# Nanobody recognition of a putative pterin-4-alpha-carbinolamine dehydratase

Target, a putative pterin-4-alpha-carbinolamine dehydratase from Betaproteobacteria: MNSVTLDSLARHKAAPQQGNSAFTQAQIDTHLALLTGWKYADGKIVKTFKFKNFYQTMAFVNVVAAIAHQTDHHPDQSVHYNRLDIAFNTHDVEQGKGGISINDFICAARIDTAALLVLPI

Starting nanobody, numbered sequentially along the chain: EVQLVESGGGVVQPGGSLRLSCAASGFSIRYKYMSWVRQAPGKGPEWVSSIYGGGGLTYYADSVKGRFTISRDNSKNTLYLQMNSLRPEDTALYYCAREPPFDAKRFKKSSQGTLVTVSS

Structure prediction before any mutation:
């Protein structure tokens, strides 16, 4: 019987979350365990990526942008010379009050999968 | 009006099978979390299984993994739970709910449920 995995999250289609409840902390923790280096902080799931230089940093920013366009779900990002800080949350859960949804984890899973493919081992 | 109507419960012997149905009306189950929650006599609600999306993401409590299968038919707006290898400890009143997985503490009854009794 299939269980949620990094791969199944990354392959899943994102959709509007209007009318859904936000994830509880237990649900957040379960999905974080499928990812590498993502943490829950201040209402968002967050990860920092490090690079050699600004060119590598911007190359990965473009990968994240493609994922955001594909899913119509967009992170907050802080772009630095050799670092990218990424944060996700979902505004339309809890009747607009916001929170964490499956979309945040779908996007995080796609970003982690892309990092495995495009970043050096 | 949002309504959830469970059916398919009954009395079976240990090792038997049942298939539960939950007909939803007043909303579309497509792209919602839909869950099965059960409540045994004298106990609090226990989350059993959830499904999200077009059936691609399914979740199971450890106590039912490998024995129960959650599914849905979006064209009929209906949620299913196929229960195999039933045990006496599966005896409970079963409800469907619009709930994310892993948490039955916020479950509020909105329906009658369907009774499953597993006994010799």
């Amino acid at each position: 019987m299939n269980s949620v995995t990094l791969d199944s999250l990354a392959r899943h289609k994102a959709a509007p979350q209007q009318g859904n409840s936000a994830f509880t902390q237990a649900q957040i923790d379960t999905h974080l365990a499928l990812l590498t280096g993502w943490k829950y902080a201040d209402g968002k799931i967050v990860k920092t990526f490090k690079f050699k230089n600004f060119y590598q940093t911007m190359a990965f920013v473009n990968v994240v942008a493609a994922i955001a366009h594909q899913t119509d779900h967009h992170p907050d990002q802080s772009v630095h010379y050799n670092r990218l800080d990424i944060a996700f949350n979902t505004h339309d859960v809890e009747q607009g009050k916001g929170g964490i949804s499956i979309n945040d984890f779908i996007c995080a899973a796609r970003i982690d999968t892309a990092a495995l493919l495009v970043l050096p081992i | 009006e949002v309504q959830l109507v469970e059916s398919g419960g009954g009395v079976v012997q240990p090792g038997g099978s049942l298939r539960l149905s939950c007909a939803a009306s007043g909303f579309s189950i497509r792209y919602k979390y839909m869950s099965w929650v059960r409540q045994a006599p004298g106990k609090g609600p226990e989350w059993v299984s959830s499904i999200y999306g077009g059936g691609g993401l399914t979740y199971y409590a450890d106590s039912v993994k490998g024995r129960f299968t959650i599914s849905r038919d979006n064209s009929k707006n209906t949620l299913y739970l196929q229960m195999n290898s039933l045990r006496p400890e599966d005896t409970a009143l079963y409800y469907c709910a619009r709930e994310p997985p892993f948490d039955a503490k916020r479950f509020k009854k909105s329906s009658q449920g369907t009774l499953v009794t597993v006994s010799s």

All structures and outcomes were computed rather than measured, each effect being judged by comparing predicted interfaces.

## 1. Positions 33 and 103

Asparagine in place of both Tyr33 and Asp103 was checked in silico and looked like a downgrade from the starting design. The binder's Tyr33 had rested against target Asn20, Phe23 and Ile102, and its Asp103 against target Thr24. The mutant could not be placed reliably, and the two substitutions' effects could not be separated.

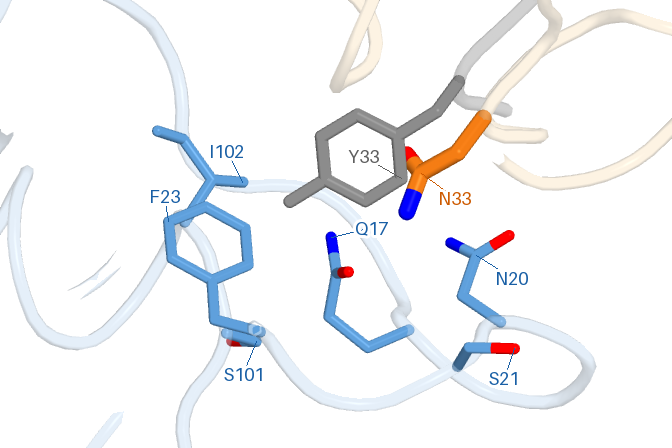
Asparagine (orange) in place of Tyr33 (gray), with target residues including Asn20, Phe23 and Ile102 in blue. Here and below, any dashes link polar atoms that lie close in one sampled model; the discussion ignores those that don't recur across predictions.

## 2. Position 33

With leucine in place of Tyr33, the nanobody was predicted to bind more loosely than its parent, still the starting design. No dependable pose emerged. Leucine is hydrophobic but lacks a flat ring, which suggested that target Phe23 and Ile102 preferred an aromatic partner.

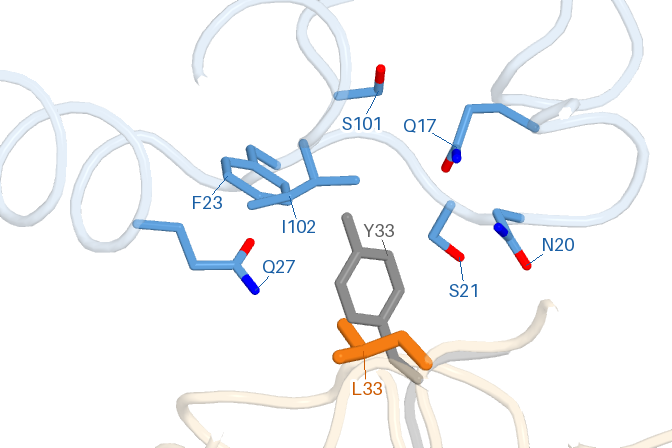
Leucine in place of Tyr33, near target Asn20, Phe23 and Ile102.

## 3. Position 57

Isoleucine in place of Leu57 was considered next, and predicted affinity fell far below the parent's. Leu57, in the binder's second recognition loop, had nestled among target Val4, Ser8, His12 and Ile102. Its isomer gave no trustworthy pose, perhaps because branching next to the backbone fitted this site poorly.

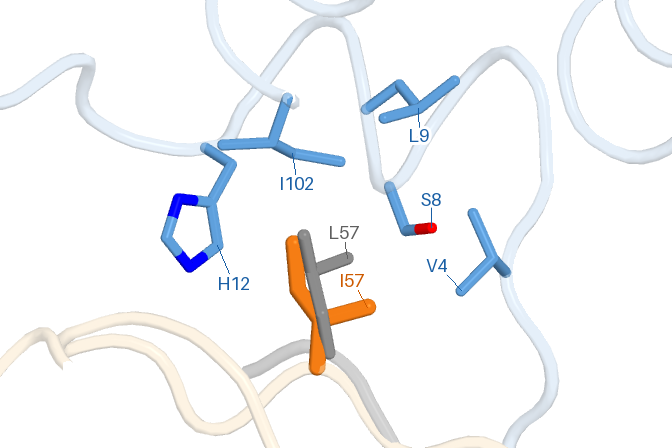
Isoleucine in place of Leu57, overlaid on the parent's pose beside target Val4, Ser8, His12 and Ile102.

## 4. Positions 31 and 101

In silico, asparagine in place of Tyr31 with leucine in place of Pro101 looked like an upgrade, and this mutant became the parent. Binder residue 31 kept its backbone hydrogen bond to target Asn20 but stopped touching Ala15. Leu101 only grazed target Gln27, where proline had made both close contact and a backbone hydrogen bond. Binder Lys32 also lost its bond to the backbone of target Gln18. These losses did not explain the gain, and neither substitution could be credited alone.

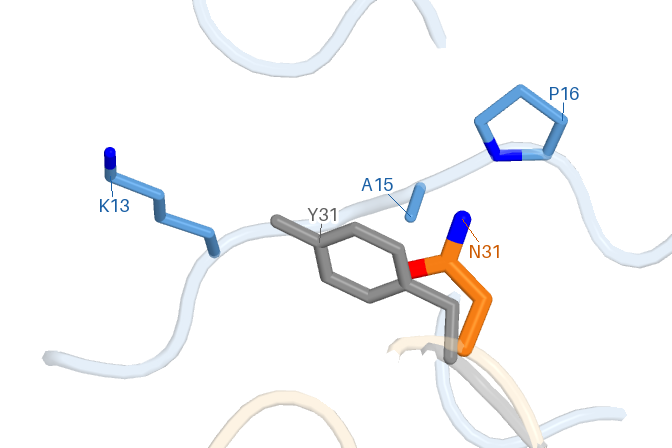
Asparagine in place of Tyr31, near target Lys13, Ala15 and Pro16.

## 5. Position 57

As for valine in place of Leu57, modelled binding was far looser than the new parent's, and the pose was uncertain. Valine branches early, like isoleucine, and is shorter, so it probably could not reproduce leucine's fit between target Val4, Ser8, His12 and Ile102.

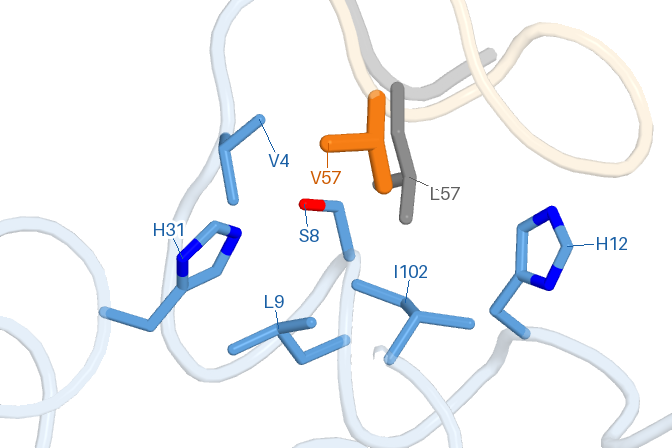
Valine in place of Leu57, overlaid on the parent's pose beside target Val4, Ser8, His12 and Ile102.

## 6. Position 100

Aspartate in place of Pro100 lowered predicted affinity relative to the parent. The proline, in the binder's third recognition loop, had hydrogen-bonded through its backbone to target Gln27, and aspartate both bonded to that residue and lay against it. Elsewhere, however, binder Tyr33 lost its packing and hydrogen bond with target Ile102, a cost that may have outweighed the local gain.

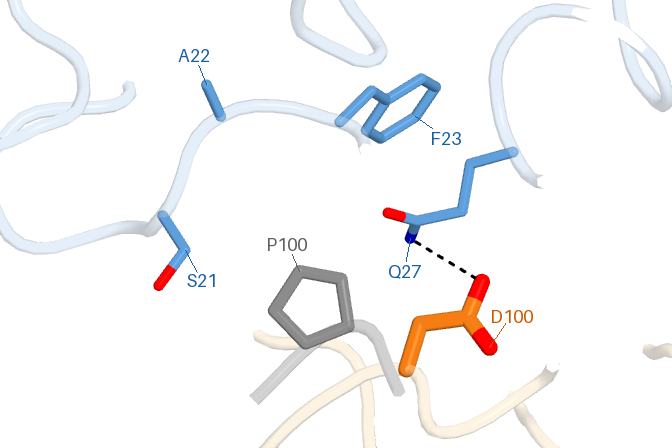
Aspartate in place of Pro100, near target Ser21, Phe23 and Gln27.

## 7. Position 57

A computational check of tyrosine in place of Leu57 indicated a downgrade. The nanobody adopted a different pose, in which the ring touched target His12, Ile102 and Ile106 and the hydroxyl bonded to the backbone of Lys13. Leucine's contacts with target Val4 and Ser8 were gone, suggesting that the ring was too bulky for the original arrangement.

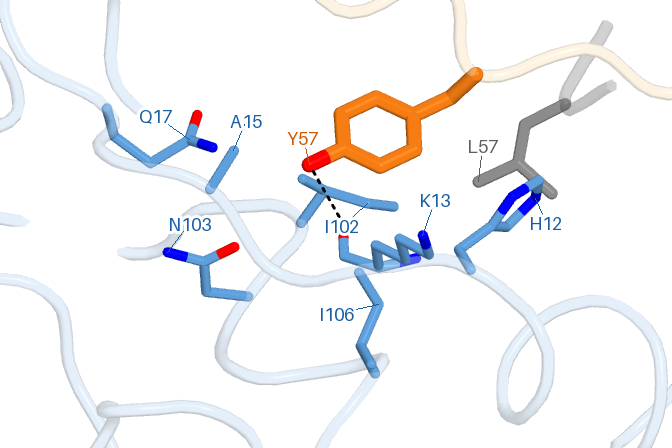
Tyrosine in place of Leu57, near target His12, Lys13, Ile102 and Ile106.

## 8. Position 102

With histidine in place of Phe102, the mutant was expected to bind more loosely than the parent. The phenyl ring had lain along a target helix, across Ala26, Gln27, Thr30 and His31. Histidine reached only Gln27 and Thr30, and binder Pro100 lost its backbone bond to Gln27. The smaller, more polar ring apparently covered the helix less well.

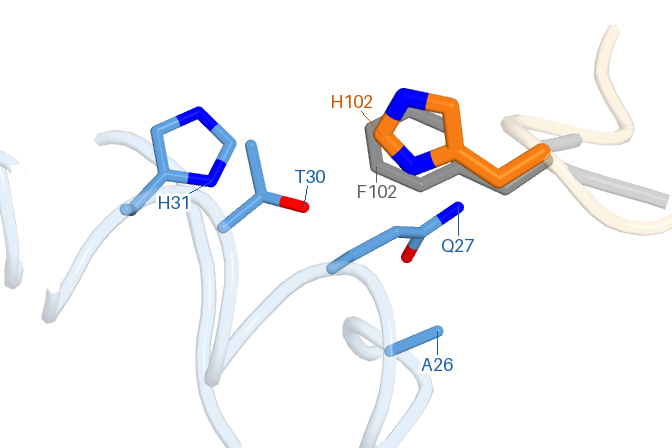
Histidine in place of Phe102, near target Ala26, Gln27, Thr30 and His31.

## 9. Position 58

The next case was alanine in place of Thr58, for which computed affinity was lowered. Both residues merely brushed target Asn2, Ser3 and Val4, so the contacts offered no explanation. Threonine's preference for extended backbone conformations may have helped to support the neighboring binder residues.

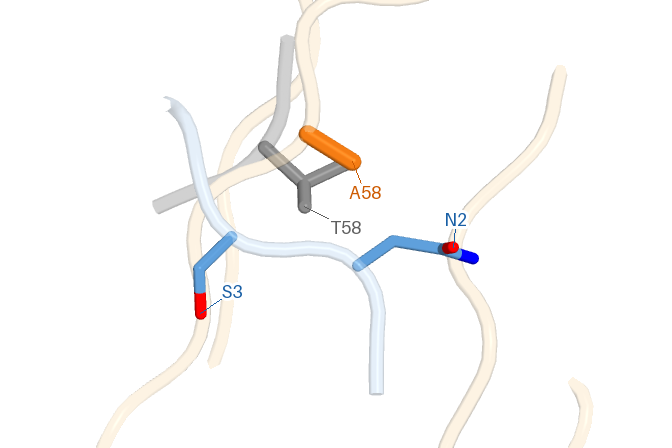
Alanine in place of Thr58, near target Asn2 and Ser3.

## 10. Positions 55 and 106

Threonine in place of Gly55 and serine in place of Arg106, checked together in silico, looked like a severe downgrade. The binder's Gly55 backbone had hydrogen-bonded to target His12, while Arg106 had touched target Thr24 and formed a salt bridge with Glu94. The mutant had no reliable pose. A branched side chain may have strained the glycine-rich loop, but neither substitution was tested alone.

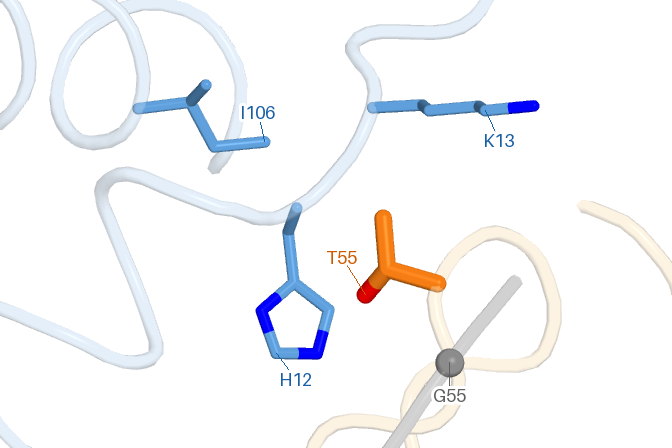
Threonine in place of Gly55, near target His12, Lys13 and Ile106.

## 11. Position 31

For glutamine in place of Asn31, the prediction was looser binding. The longer amide reached target Ala15, but the backbone hydrogen bond to target Asn20 disappeared, as did that from binder Pro100 to target Gln27. Binder Glu99 gained packing and a hydrogen bond with target Ser21, and Leu101 met target Phe23, apparently without making up the loss.

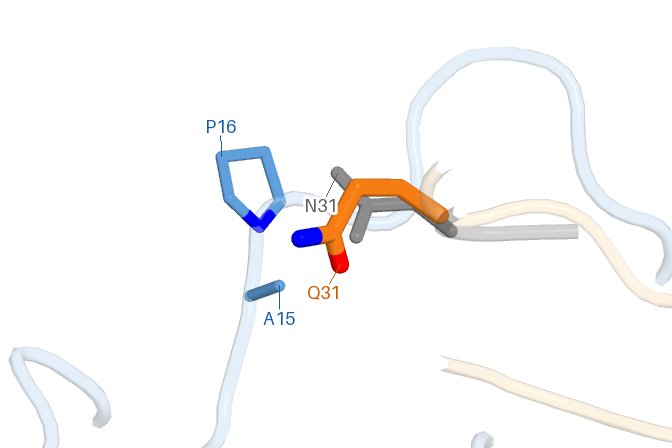
Glutamine in place of Asn31, near target Ala15 and Pro16.

## 12. Position 106

Glutamine in place of Arg106 raised predicted affinity and was carried forward. Arginine's contact with target Thr24 and salt bridge to Glu94 vanished, and glutamine found no lasting partner. Binder Leu101 now settled against target Gln27, while Pro100 lost its backbone bond there. The third loop may have sat better as a result; an exposed salt bridge often contributes little, because water competes for both charges.

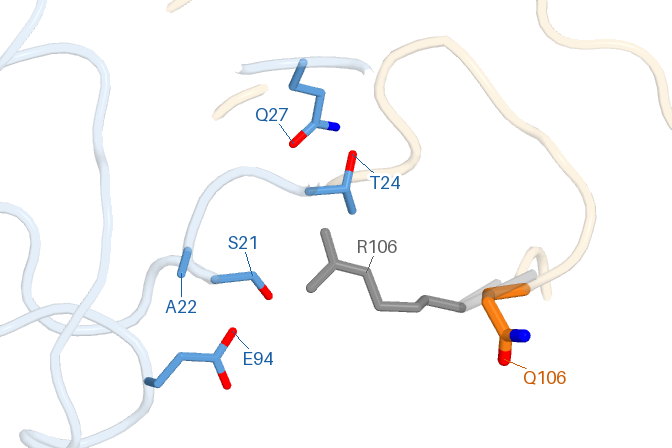
Glutamine in place of Arg106, with target Thr24, Gln27 and Glu94.

## 13. Position 33

Phenylalanine in place of Tyr33 looked like an upgrade when modelled, and the mutant became the parent. The ring stayed against target Phe23 and Ile102, giving up the contact with Asn20 and the hydrogen bond to the Ile102 backbone. Binder Asn31 gained contact with target Ala15. The ring thus seemed to be what mattered, and the hydroxyl may not have repaid the cost of shedding water at this nonpolar patch.

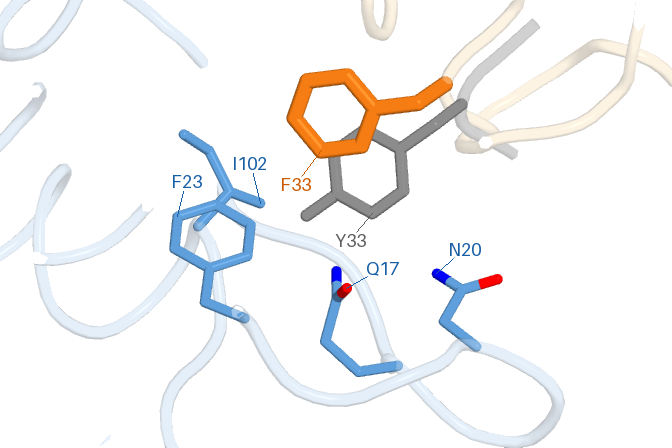
Phenylalanine in place of Tyr33, near target Asn20, Phe23 and Ile102.

## 14. Positions 58 and 102

With lysine in place of Thr58 and proline in place of Phe102, binding was predicted to loosen. In this parent, Thr58 shared a main-chain hydrogen bond with target Val4, whereas lysine only skimmed the target's N-terminal segment. Proline kept contact with target Gln27 but not Thr30 or His31, and binder Glu99 lost its bond to the backbone of target Ser21. Either substitution could have been responsible.

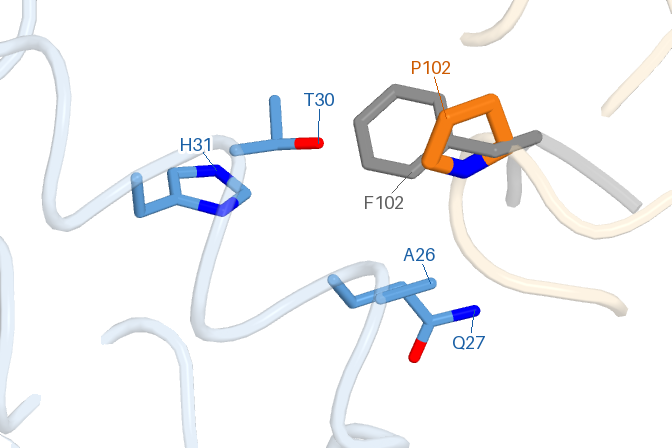
Proline in place of Phe102, near target Gln27, Thr30 and His31.

## 15. Position 59

Phenylalanine in place of Tyr59 was considered, and computed affinity dropped sharply. The tyrosine had leaned on target Val4 and His31 and hydrogen-bonded to the latter. Without the hydroxyl no convincing pose was found, implying that this polar link, unlike the one at binder position 33, helped to anchor the complex.

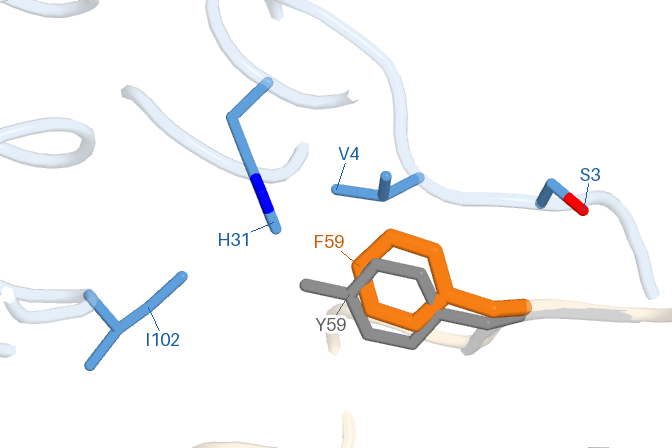
Phenylalanine in place of Tyr59, overlaid on the parent's pose beside target Val4 and His31.

## 16. Positions 53 and 57

Checked in silico, glutamine in place of Gly53 with threonine in place of Leu57 looked like a major downgrade. Gly53 had made no consistent target contact, while Leu57 had fitted against target Ser8, Leu9, His12 and Ile102. The mutant's placement was uncertain. Threonine brought early branching and polarity to a site that favored leucine, although the loss of a flexible glycine may also have mattered.

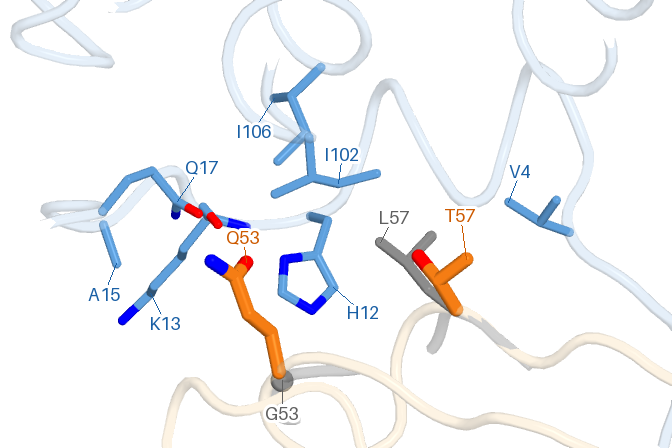
Glutamine in place of Gly53 and threonine in place of Leu57, overlaid on the parent's pose beside target His12, Gln17 and Ile102.

## 17. Positions 52 and 102

As for serine in place of Tyr52 with aspartate in place of Phe102, predicted binding was far looser. Tyr52 had covered target His12 and Ile102 and hydrogen-bonded to Gln17, while Phe102 had spanned target Gln27, Thr30 and His31. No credible pose remained, plausibly because small polar groups could not replace the rings, though each one's share was unknown.

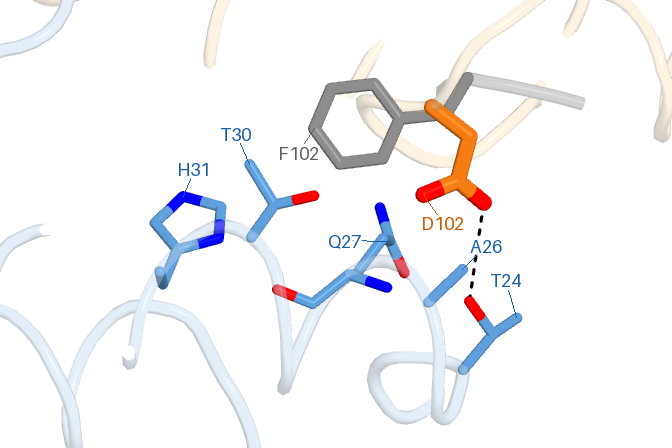
Aspartate in place of Phe102, near target Gln27, Thr30 and His31.

## 18. Position 57

Glycine in place of Leu57 greatly lowered predicted affinity relative to the parent, and the pose was unresolved. Removing the side chain presumably left target Ser8, Leu9, His12 and Ile102 without a close-fitting partner and made the binder's loop more mobile.

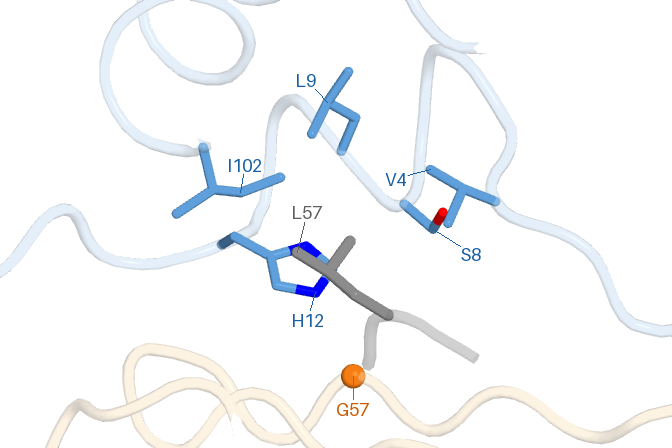
Glycine in place of Leu57, overlaid on the parent's pose beside target Ser8, Leu9, His12 and Ile102.

## What the predictions favored

The best design was mutant 13, which carried Asn31, Phe33, Leu101 and Gln106. It ranked far above the starting design, and its interface was predicted with moderate confidence.

Its sequence: EVQLVESGGGVVQPGGSLRLSCAASGFSIRNKFMSWVRQAPGKGPEWVSSIYGGGGLTYYADSVKGRFTISRDNSKNTLYLQMNSLRPEDTALYYCAREPLFDAKQFKKSSQGTLVTVSS

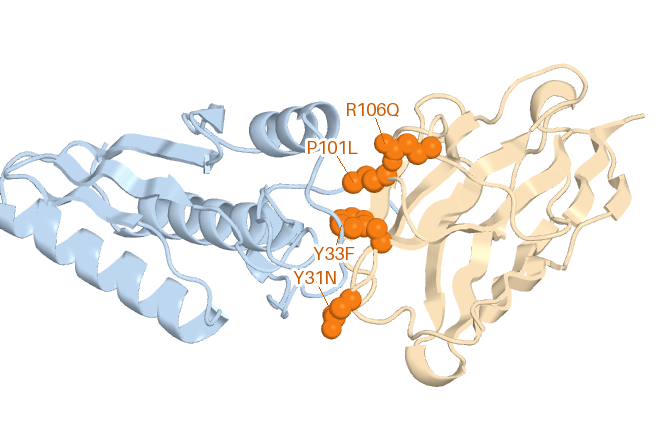
The whole final complex, with the target pale blue, the binder pale orange and side chains that differ from the start as orange spheres.

The predictions favored a hydrophobic cluster of binder Phe33, Tyr52 and Leu57 around target Ile102. Position 33 did best with an aromatic ring lacking a hydroxyl. Position 57 called for leucine specifically, as every smaller, larger or differently branched replacement fared worse. Tyr52 added a hydrogen bond to target Gln17, although its contribution was never isolated.

Along the target helix bearing Gln27 and His31, the preferred binder residues were tyrosine at 59, with its hydroxyl, and a broad nonpolar ring at 102. Elsewhere, asparagine was favored over glutamine at 31, threonine over alanine at 58, proline over aspartate at 100, and glutamine over arginine at 106. Leu101 was supported only in combination with Asn31.

The substitutions most clearly disfavored were those that reshaped Leu57 or removed the Tyr59 hydroxyl. Replacing binder Gly53 or Gly55 also appeared risky, though that evidence came only from double mutants.